User: What surface of the target does this 69-residue minibinder cover? The target is an N-acetyltransferase from Bacillaceae.

Target sequence: MNINYYFSRFLAKKPDSPTYESLAALQNKHMLHVPFENLDVLSQTPIIIDLERIFQKVIVNLRGGFCYELNGLFGWLLKESGYEVSYVSATVKKPDGTWTIEGSHATNLVMVENQSYIVDVGFGDSVRKPMPLNGEVVRDVSGSYRMTNVAEHMYDLQRWEDDVWKTLYRVSTLPKKLTDFTPMCEFNQTSADSPFVHKRLVTIATPIGRITLSGETLTVTDGEKKTKRNVSEEEIPDILQNHFYIIKGFY

Starting design: DDDYDEFLKWYAGDDDDDDDDDDDDLSDDDQAFFDRVLNEQRQNRREHFAELYEFAKEQGLSEIAEALQ

Computed backbone of the complex, before any changes:
């Protein structure tokens, strides 16, 4: 795995040293250039949590991927760049207030300059900056966020929505190996109880908002304005190539 | 199942769609907004592709370099 291919993939520079500023720049650029997508799930192409396979898919074949793939590969990049990183497990909270199955998400815990951060490039629409565990509110194009300690080793990522703090996911700070995520990655790509097996989802951050292809609906967000259009199946390959960098023939 | 569809919309940031207006004819302002954001993204993708093309060509990734033309 050539790390210079990875930096080139999302138009980033290898950092001179593992600073907070470089970490934030890497996360932001990664989210602007590498989409979340479930196309392999829909084509019943197995997603295997193996860094060489993920690197071939995402970096060489210019694909996006699942949270396990994107955060797994990004955690490797950060480790190779000199950051102190561990993989951590999280459980997504649905908008109706119920929890998904435990371990439904994987992300990165990064120690920088004596502070701990959740650094996530693999959740759909979420914060684009490192999230400090100290509870400081972080604001970006996608909203206002905070981490809230809810128990020993347990923190909630929350977003300000409808005048309340809503939990997106609860993360355990206990370190995991990448292979520990294999059972839940298998669940999320094969089980009828997983939302990701039922419908095409491709989403990417833009500097001013987000573009999402969900089934046959293309949604464009710029700040607070959101506009949707239905698209035909014949348009999908051009949409994937022109707006998501997903090239016809590579999926 | 509607529950899975609503989760995916929420997950990807498009959960504000209680707009029952399914007509394909956007207002002029909404069409201009849609086109502007998509065109800016297309331009960003073209610049990204151009840098990747030069890198792929230098590294001998001929299948990818051909696809990026």
């Amino acid at each position: 795995m050539n790390i210079n291919y990875y930096f080139s993939r999302f138009l980033a520079k290898k950092p001179d040293s593992p600073t907070y500023e470089s970490l934030a720049a890497l996360q932001n650029k990664h989210m602007l250039h590498v989409p979340f997508e479930n196309l392999d799930v829909l084509s019943q192409t197995p997603i295997i949590i193996d860094l060489e396979r993920i690197f071939q898919k995402v970096i060489v074949n210019l694909r996006g991927g699942f949270c396990y793939e994107l955060n797994g590969l990004f955690g490797w990049l950060l480790k190779e760049s000199g950051y102190e990183v561990s993989y951590v497990s999280a459980t997504v909270k649905k908008p109706d207030g119920t929890w998904t199955i435990e371990g439904s998400h994987a992300t990165n815990l990064v120690m920088v300059e004596n502070q701990s951060y959740i650094v996530d490039v693999g959740f759909g629409d979420s914060v684009r900056k490192p999230m400090p565990l100290n509870g400081e509110v972080v604001r970006d194009v996608s909203g206002s966020y905070r981490m809230t300690n809810v128990a020993e080793h347990m923190y909630d990522l929350q977003r300000w929505e409808d005048d309340v703090w809503k939990t997106l996911y609860r993360v355990s700070t206990l370190p995991k190996k990448l292979t520990d995520f294999t059972p839940m990655c298998e669940f999320n790509q094969t089980s009828a109880d997983s939302p990701f097996v039922h419908k095409r989802l491709v989403t990417i951050a833009t500097p001013i908002g987000r573009i999402t292809l969900s089934g046959e609906t293309l949604t464009v967000t710029d700040g607070e304005k959101k506009t949707k259009r239905n698209v035909s199946e014949e348009e999908i390959p051009d949409i994937l190539q022109n707006h998501f960098y997903i090239i016809k023939g590579f999926y | 199942d509607d529950d899975y569809d609503e989760f995916l919309k929420w997950y990807a940031g498009d959960d504000d769609d209680d707009d029952d207006d399914d007509d394909d004819d956007l207002s002029d302002d909404d069409q201009a907004f849609f086109d502007r954001v998509l065109n800016e993204q297309r331009q960003n993708r073209r610049e990204h592709f151009a840098e990747l093309y030069e890198f792929a060509k230098e590294q001998g990734l001929s299948e990818i370099a051909e696809a990026l033309q």

Expert: It covers a long stretch of the enzyme. Binder helix 1 sits in a hydrophobic hollow around target Phe123, Pro195, Phe196 and Leu201. After an acidic loop, helix 2 crosses the target strands bearing Val220 and Thr227, passes Tyr245 and reaches the target's N-terminal helix. Helix 3 lies by target Leu62 and Phe250. All structures here are predictions, and binding effects are judged from their computed interface scores, not measured.

User: With the start as the working design, how does Y11K/L38F/R42F fare?

Expert: It ranks far lower. Lysine at binder position 11 loses tyrosine's contact with target Leu201 and its hydrogen bonds to the Gly122 and Gly124 backbone. Binder Phe38 keeps target His243 but leaves Ile211, Leu218 and Val220. A charge in the hollow or a poorly fitting ring could each be costly.

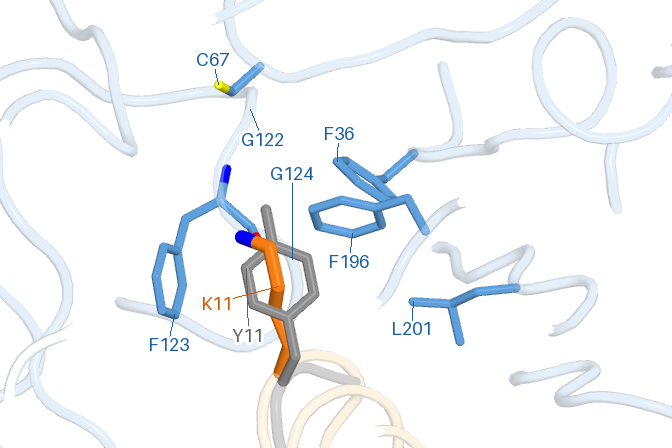
Y11K near target Phe36, Phe123 and Phe196, with the old side chain gray, the new one orange and target residues blue. Here and below, any dashes link polar atoms that lie close in one sampled model; the discussion ignores those that don't recur across predictions.

User: What about D5S/R36F/F49H?

Expert: Predicted affinity decreases. Binder Ser5 trades a salt bridge with target Lys199 for a hydrogen bond, and Phe36 gives up the bridge to target Asp222. Binder His49 only grazes target Tyr245, where phenylalanine rested. Any of these losses may contribute.

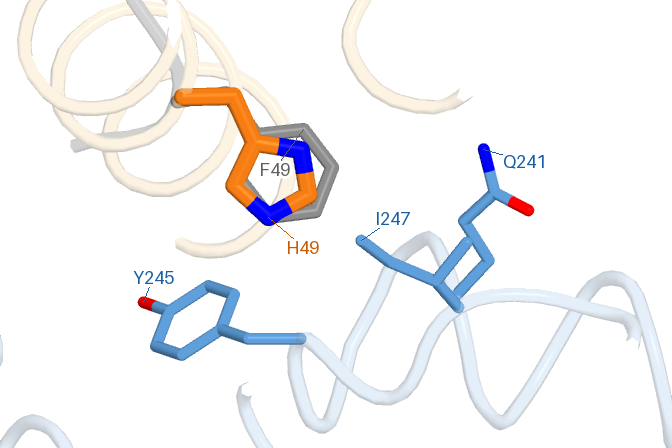
F49H beside target Gln241, Tyr245 and Ile247.

User: And D30T/F34L/E51P?

Expert: This mutant scores below the working design. Binder Thr30 cannot form aspartate's salt bridge with target Lys225, and the smaller Leu34 no longer reaches target Leu218 or Lys228. Binder Pro51 still meets target Leu11, though proline may strain the helix.

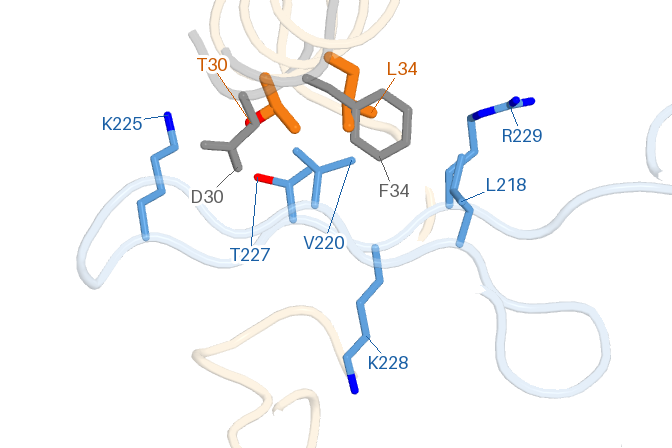
F34L and D30T among target Leu218, Val220, Lys225 and Thr227.

User: How does D30P/R36L/E63F compare?

Expert: It is predicted to bind worse. Binder positions 30 and 36 lose their salt bridges to target Lys225 and Asp222. Binder Phe63 settles against target Phe250, but that added aromatic contact apparently does not compensate.

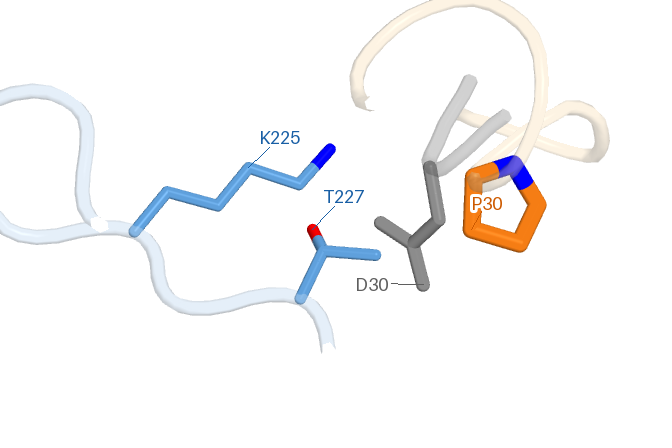
D30P next to target Lys225 and Thr227.

User: What happens with F7Y/Y11V/D29W?

Expert: It is inferior by the score. Binder Tyr7 keeps the ring's contacts and adds a hydrogen bond to the target Ser104 backbone, while the short Val11 loses target Phe123, Phe196 and the glycine hydrogen bonds. Binder Trp29 stays peripheral. The salt bridge from binder Asp5 also disappears, so the cause is unclear.

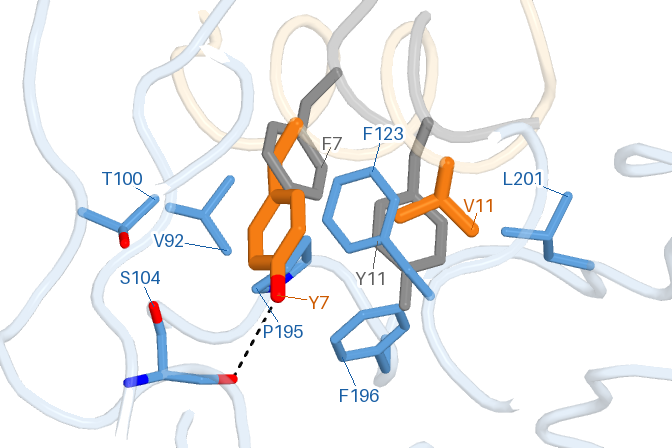
Y11V and F7Y with target Val92, Ser104, Phe123 and Phe196.

User: What does W10M/L26Y/L38V do?

Expert: The mutant ranks lower. Binder Met10 retains tryptophan's partners, target Val92, Pro95, Phe123 and Leu168, though a flexible chain may fill that space less well. Binder Tyr26 adds target Arg229, while Val38 keeps only target His243. The contacts single out no one mutation.

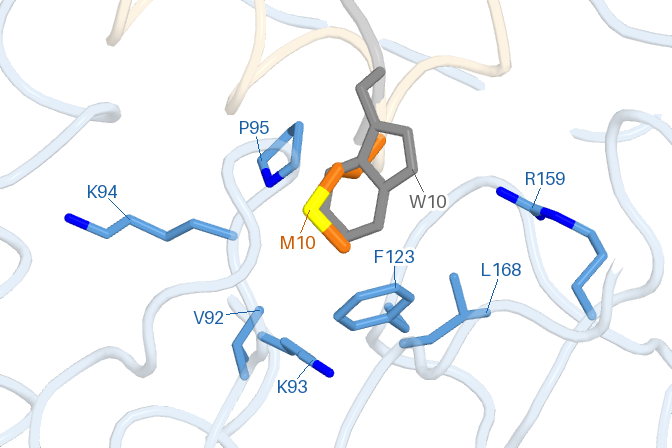
W10M amid target Val92, Pro95, Phe123 and Leu168.

User: How about L8F/L38F/R45D?

Expert: Predicted affinity decreases sharply. Binder Phe8 extends to target Leu201, but Phe38 again loses leucine's hydrophobic partners. Binder Asp45, short and oppositely charged, abandons target Asn242 and Tyr245, which arginine reached. Both mutants with L38F fall steeply, making that ring a suspect, although it is never isolated.

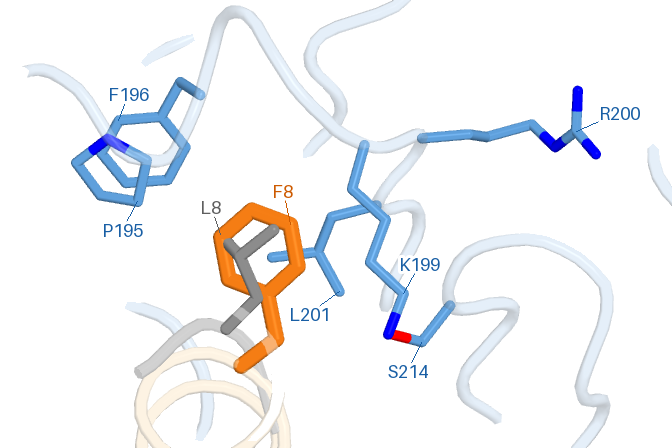
L8F facing target Pro195, Phe196, Lys199 and Leu201.

User: Where does L8Q/L52K/L61V land?

Expert: Below the working design by the score. Binder Gln8 gains hydrogen bonds, including one to target Ser214, but loses leucine's contact with Phe196. Binder Lys52 bonds to the target backbone while placing its positive charge near target Arg9, and binder Val61 leaves target Tyr5. The new polar bonds seem a poor exchange for hydrophobic contact.

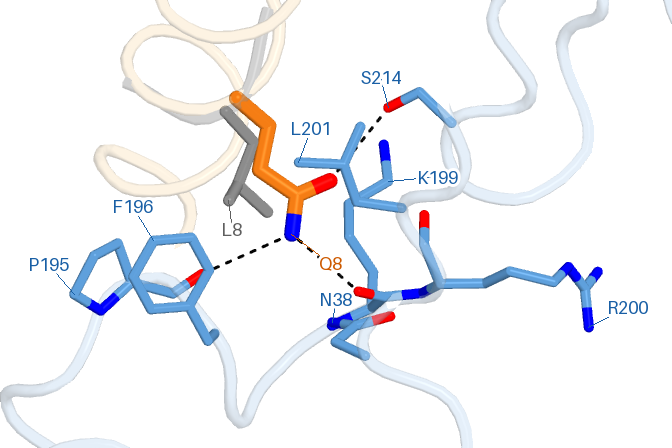
L8Q near target Pro195, Phe196, Lys199 and Ser214.

User: What is the result for Y11I/R42S/I64M?

Expert: It ranks about level, and the working design stays. Binder Ile11 keeps only its contact with target Phe123 and its backbone bond to Asp125. Binder Ser42 is as marginal as the arginine was, and Met64 loses target Phe250. The contacts do not explain the tolerance, but tyrosine at 11 appears replaceable.

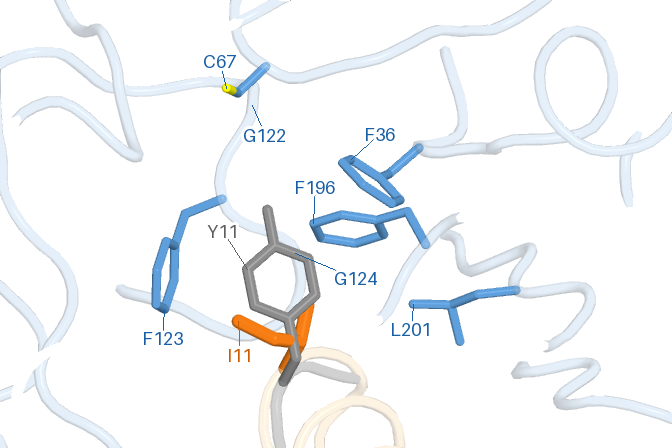
Y11I with target Phe36, Phe123, Phe196 and Leu201.

User: And A12N/F34D/L68V?

Expert: This one is predicted to bind worse. Binder Asn12 loses alanine's contact with target Thr203 and its backbone bond to Thr212. Binder Asp34 hydrogen bonds to target Thr227 but leaves Leu218 and Val220, an oily patch ill suited to a carboxylate. Binder Val68 scarcely reaches target Leu62.

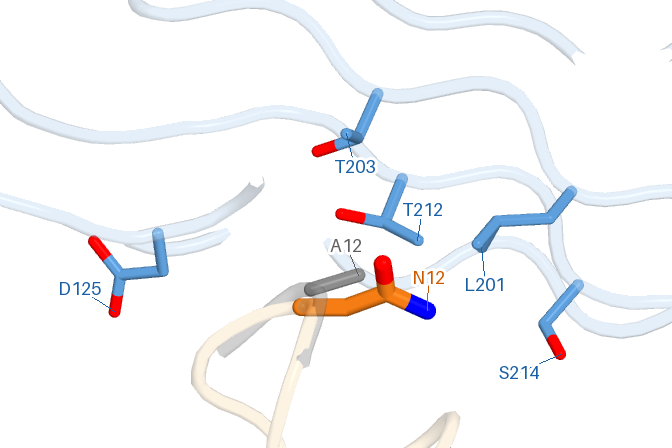
A12N beside target Leu201, Thr203 and Thr212.

User: What do the predictions say about F7N/D22Q/R45Y?

Expert: It scores below the working design. Small, polar Asn7 in the binder loses target Val92 and Phe196, plausibly loosening helix 1. Binder Tyr45 keeps arginine's partners and adds a hydrogen bond to target Gln241. Binder position 22 contributes little contact before or after.

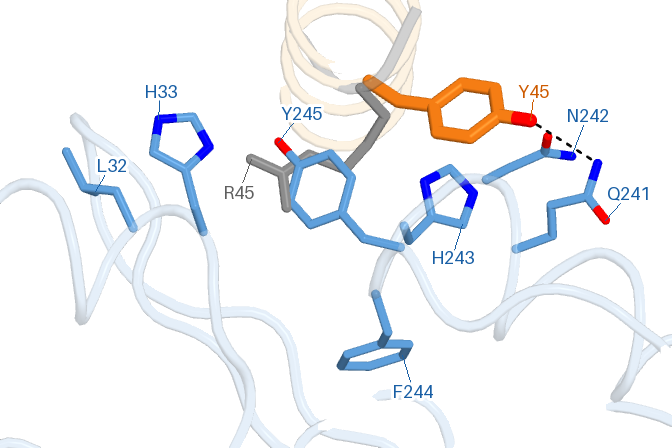
R45Y alongside target Gln241, Asn242 and Tyr245.

User: How does L8F/E40Q/F49M do?

Expert: It ranks lower. Binder Phe8 again adds target Leu201, Met49 still lies against target Tyr245, and Gln40 makes no lasting contact. However, binder Phe7, Tyr11 and Ala12 each lose an interaction, so the larger ring may disturb the seating of helix 1.

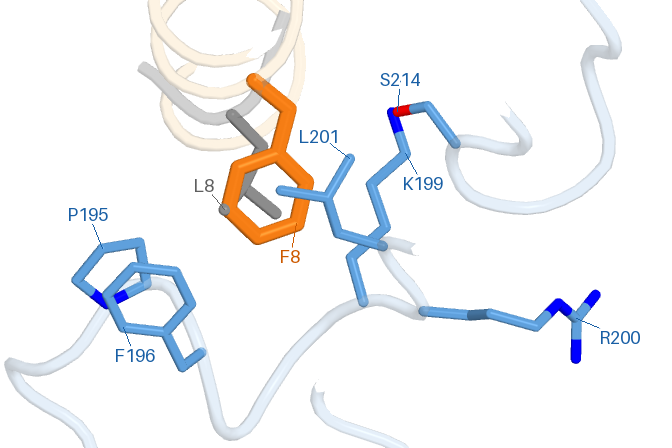
L8F among target Pro195, Phe196, Lys199 and Leu201.

User: What comes of F34M/L38S/N44R?

Expert: It ranks higher and becomes the working design, with all three mutations carried forward. Binder Met34 keeps target Val220, Thr227 and Arg229 but loses Leu218 and Lys228, while Ser38 gives up leucine's hydrophobic contacts. Binder Arg44 reaches target Pro207, which asparagine only brushed, and the neighbouring Arg45 gains target Gln241 and a hydrogen bond to Asn242. Helix 2 may be better seated there, but no mutation can be credited alone.

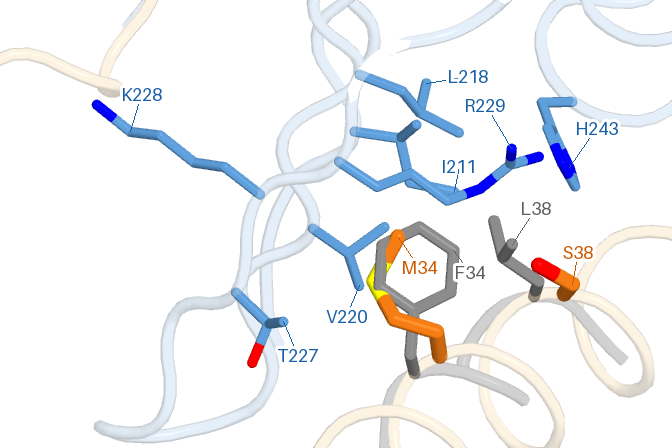
F34M and L38S opposite target Ile211, Leu218, Val220 and His243.

User: From that design, what does Y11F/D21E/I64Q give?

Expert: Predicted affinity is essentially unchanged, so it is not adopted. Binder Phe11 keeps the ring's contacts while losing the hydrogen bonds to the target glycines, suggesting the hydroxyl is dispensable. Binder Gln64 adds target Val60 and a hydrogen bond to Asn61. Binder Glu21 stays clear of the target.

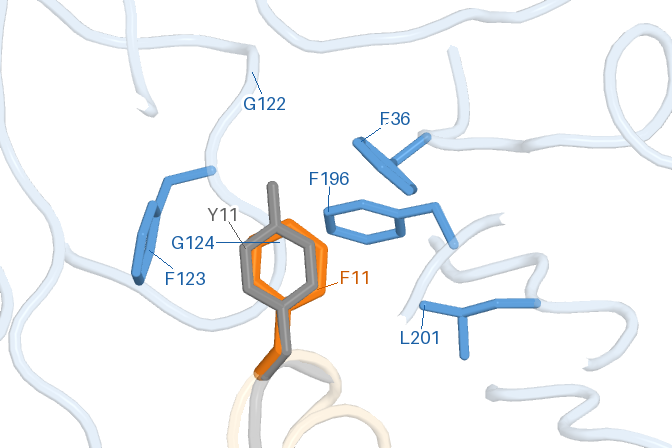
Y11F surrounded by target Phe36, Phe123, Phe196 and Leu201.

User: What about A12S/R42P/R45K?

Expert: It is far inferior by the score. Binder Ser12 preserves alanine's contacts, but Pro42 and Lys45 both let go of target Asn242, and the lysine also loses Gln241. A mid-helix proline may distort helix 2, and lysine keeps the charge without arginine's broad hydrogen-bonding group.

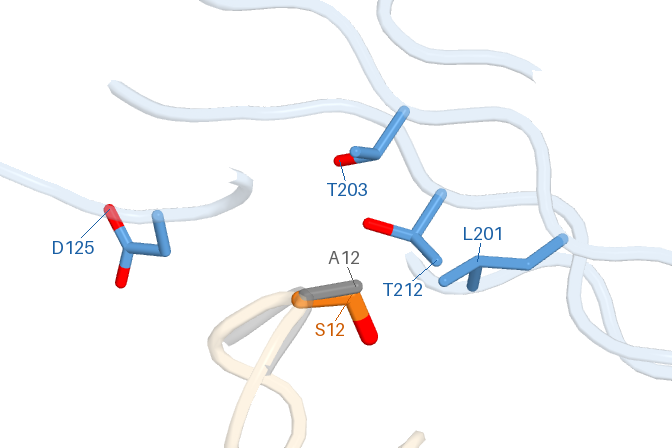
A12S near target Leu201, Thr203 and Thr212.

User: And R44Y/R45Y/I64Y?

Expert: The mutant is predicted to bind much worse. Binder Tyr44 loses target Pro207, Tyr45 retains only target Tyr245, and Tyr64 leaves target Phe250. Binder Gln41 also loses its hydrogen bonds to target His243 and Tyr245. The rigid rings seem unable to stand in for the long, flexible arginines.

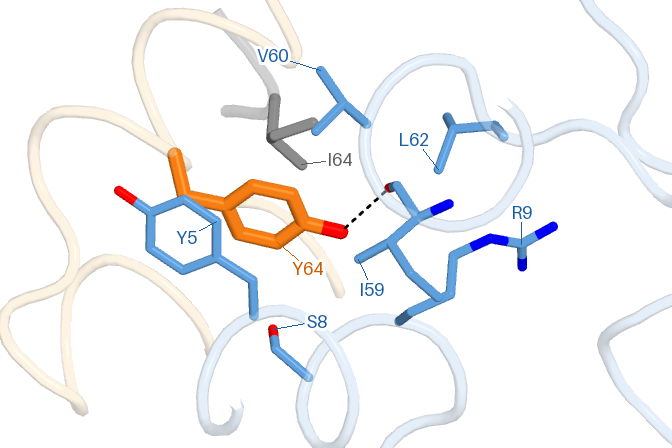
I64Y near target Ile59, Val60 and Leu62, with the old binder laid onto the new pose.

User: How does D23P/M34F/R42E turn out?

Expert: Predicted affinity increases, and this becomes the working design. Binder Asp23 had no stable contact, whereas Pro23 lies against target Lys228, Arg229 and Asn230, with a backbone hydrogen bond to Asn230. Proline may stiffen the acidic loop in a useful shape. Restored binder Phe34 regains target Leu218 but loses Thr227, and Glu42 still touches target Asn242. The loop contact is a plausible cause, though not isolated.

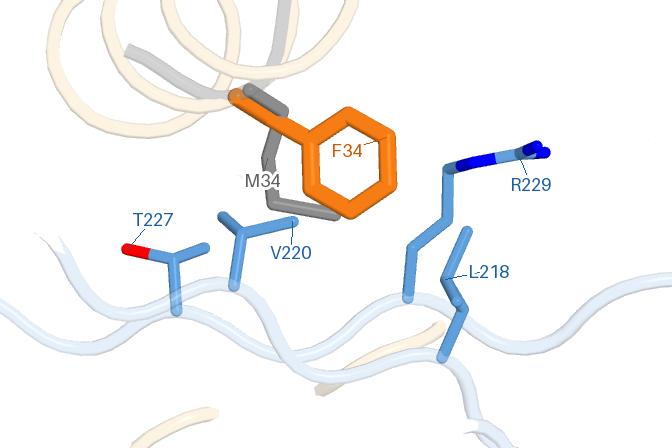
M34F against target Leu218, Val220, Thr227 and Arg229.

User: Which design is best overall?

Expert: That one. It carries D23P/L38S/R42E/N44R relative to the start and ranks far higher, with a confidently predicted interface.

Final design: DDDYDEFLKWYAGDDDDDDDDDPDDLSDDDQAFFDRVSNEQEQRRREHFAELYEFAKEQGLSEIAEALQ

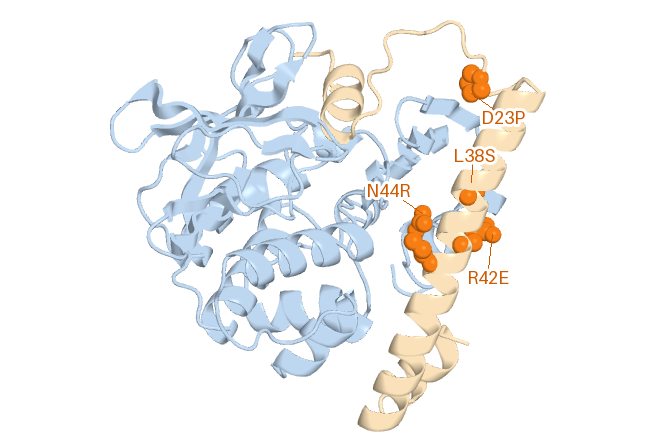
The final complex, with the target pale blue, the binder pale orange and side chains that differ from the start as orange spheres.

User: What does this target want from a binder?

Expert: Mutations came in groups, so each preference is an inference. In the hollow around target Phe123 and Phe196, the predictions favor hydrophobic binder side chains: Phe7, Leu8 and Trp10, with a small Ala12. Binder position 11 tolerates tyrosine, phenylalanine or isoleucine, whereas mutants with lysine or valine rank lower.

Along the target strands, they favor binder Pro23 by target Asn230, and phenylalanine or methionine at 34 over target Val220. They also favor keeping the salt bridges from binder Asp5, Asp30 and Arg36 to target Lys199, Lys225 and Asp222. Binder position 38 need not be hydrophobic, since the best design has serine there.

Further along, the predictions favor binder Arg44 at target Pro207 and Arg45 at target Gln241, Asn242 and Tyr245. Every mutant replacing Arg45 ranks lower, even with lysine. Binder Phe49 and Leu52 supply hydrophobic contact beyond it. The predictions argue against a ring at binder position 8 or 38, aspartate at 34, a positive charge beside target Arg9, and proline within helix 2.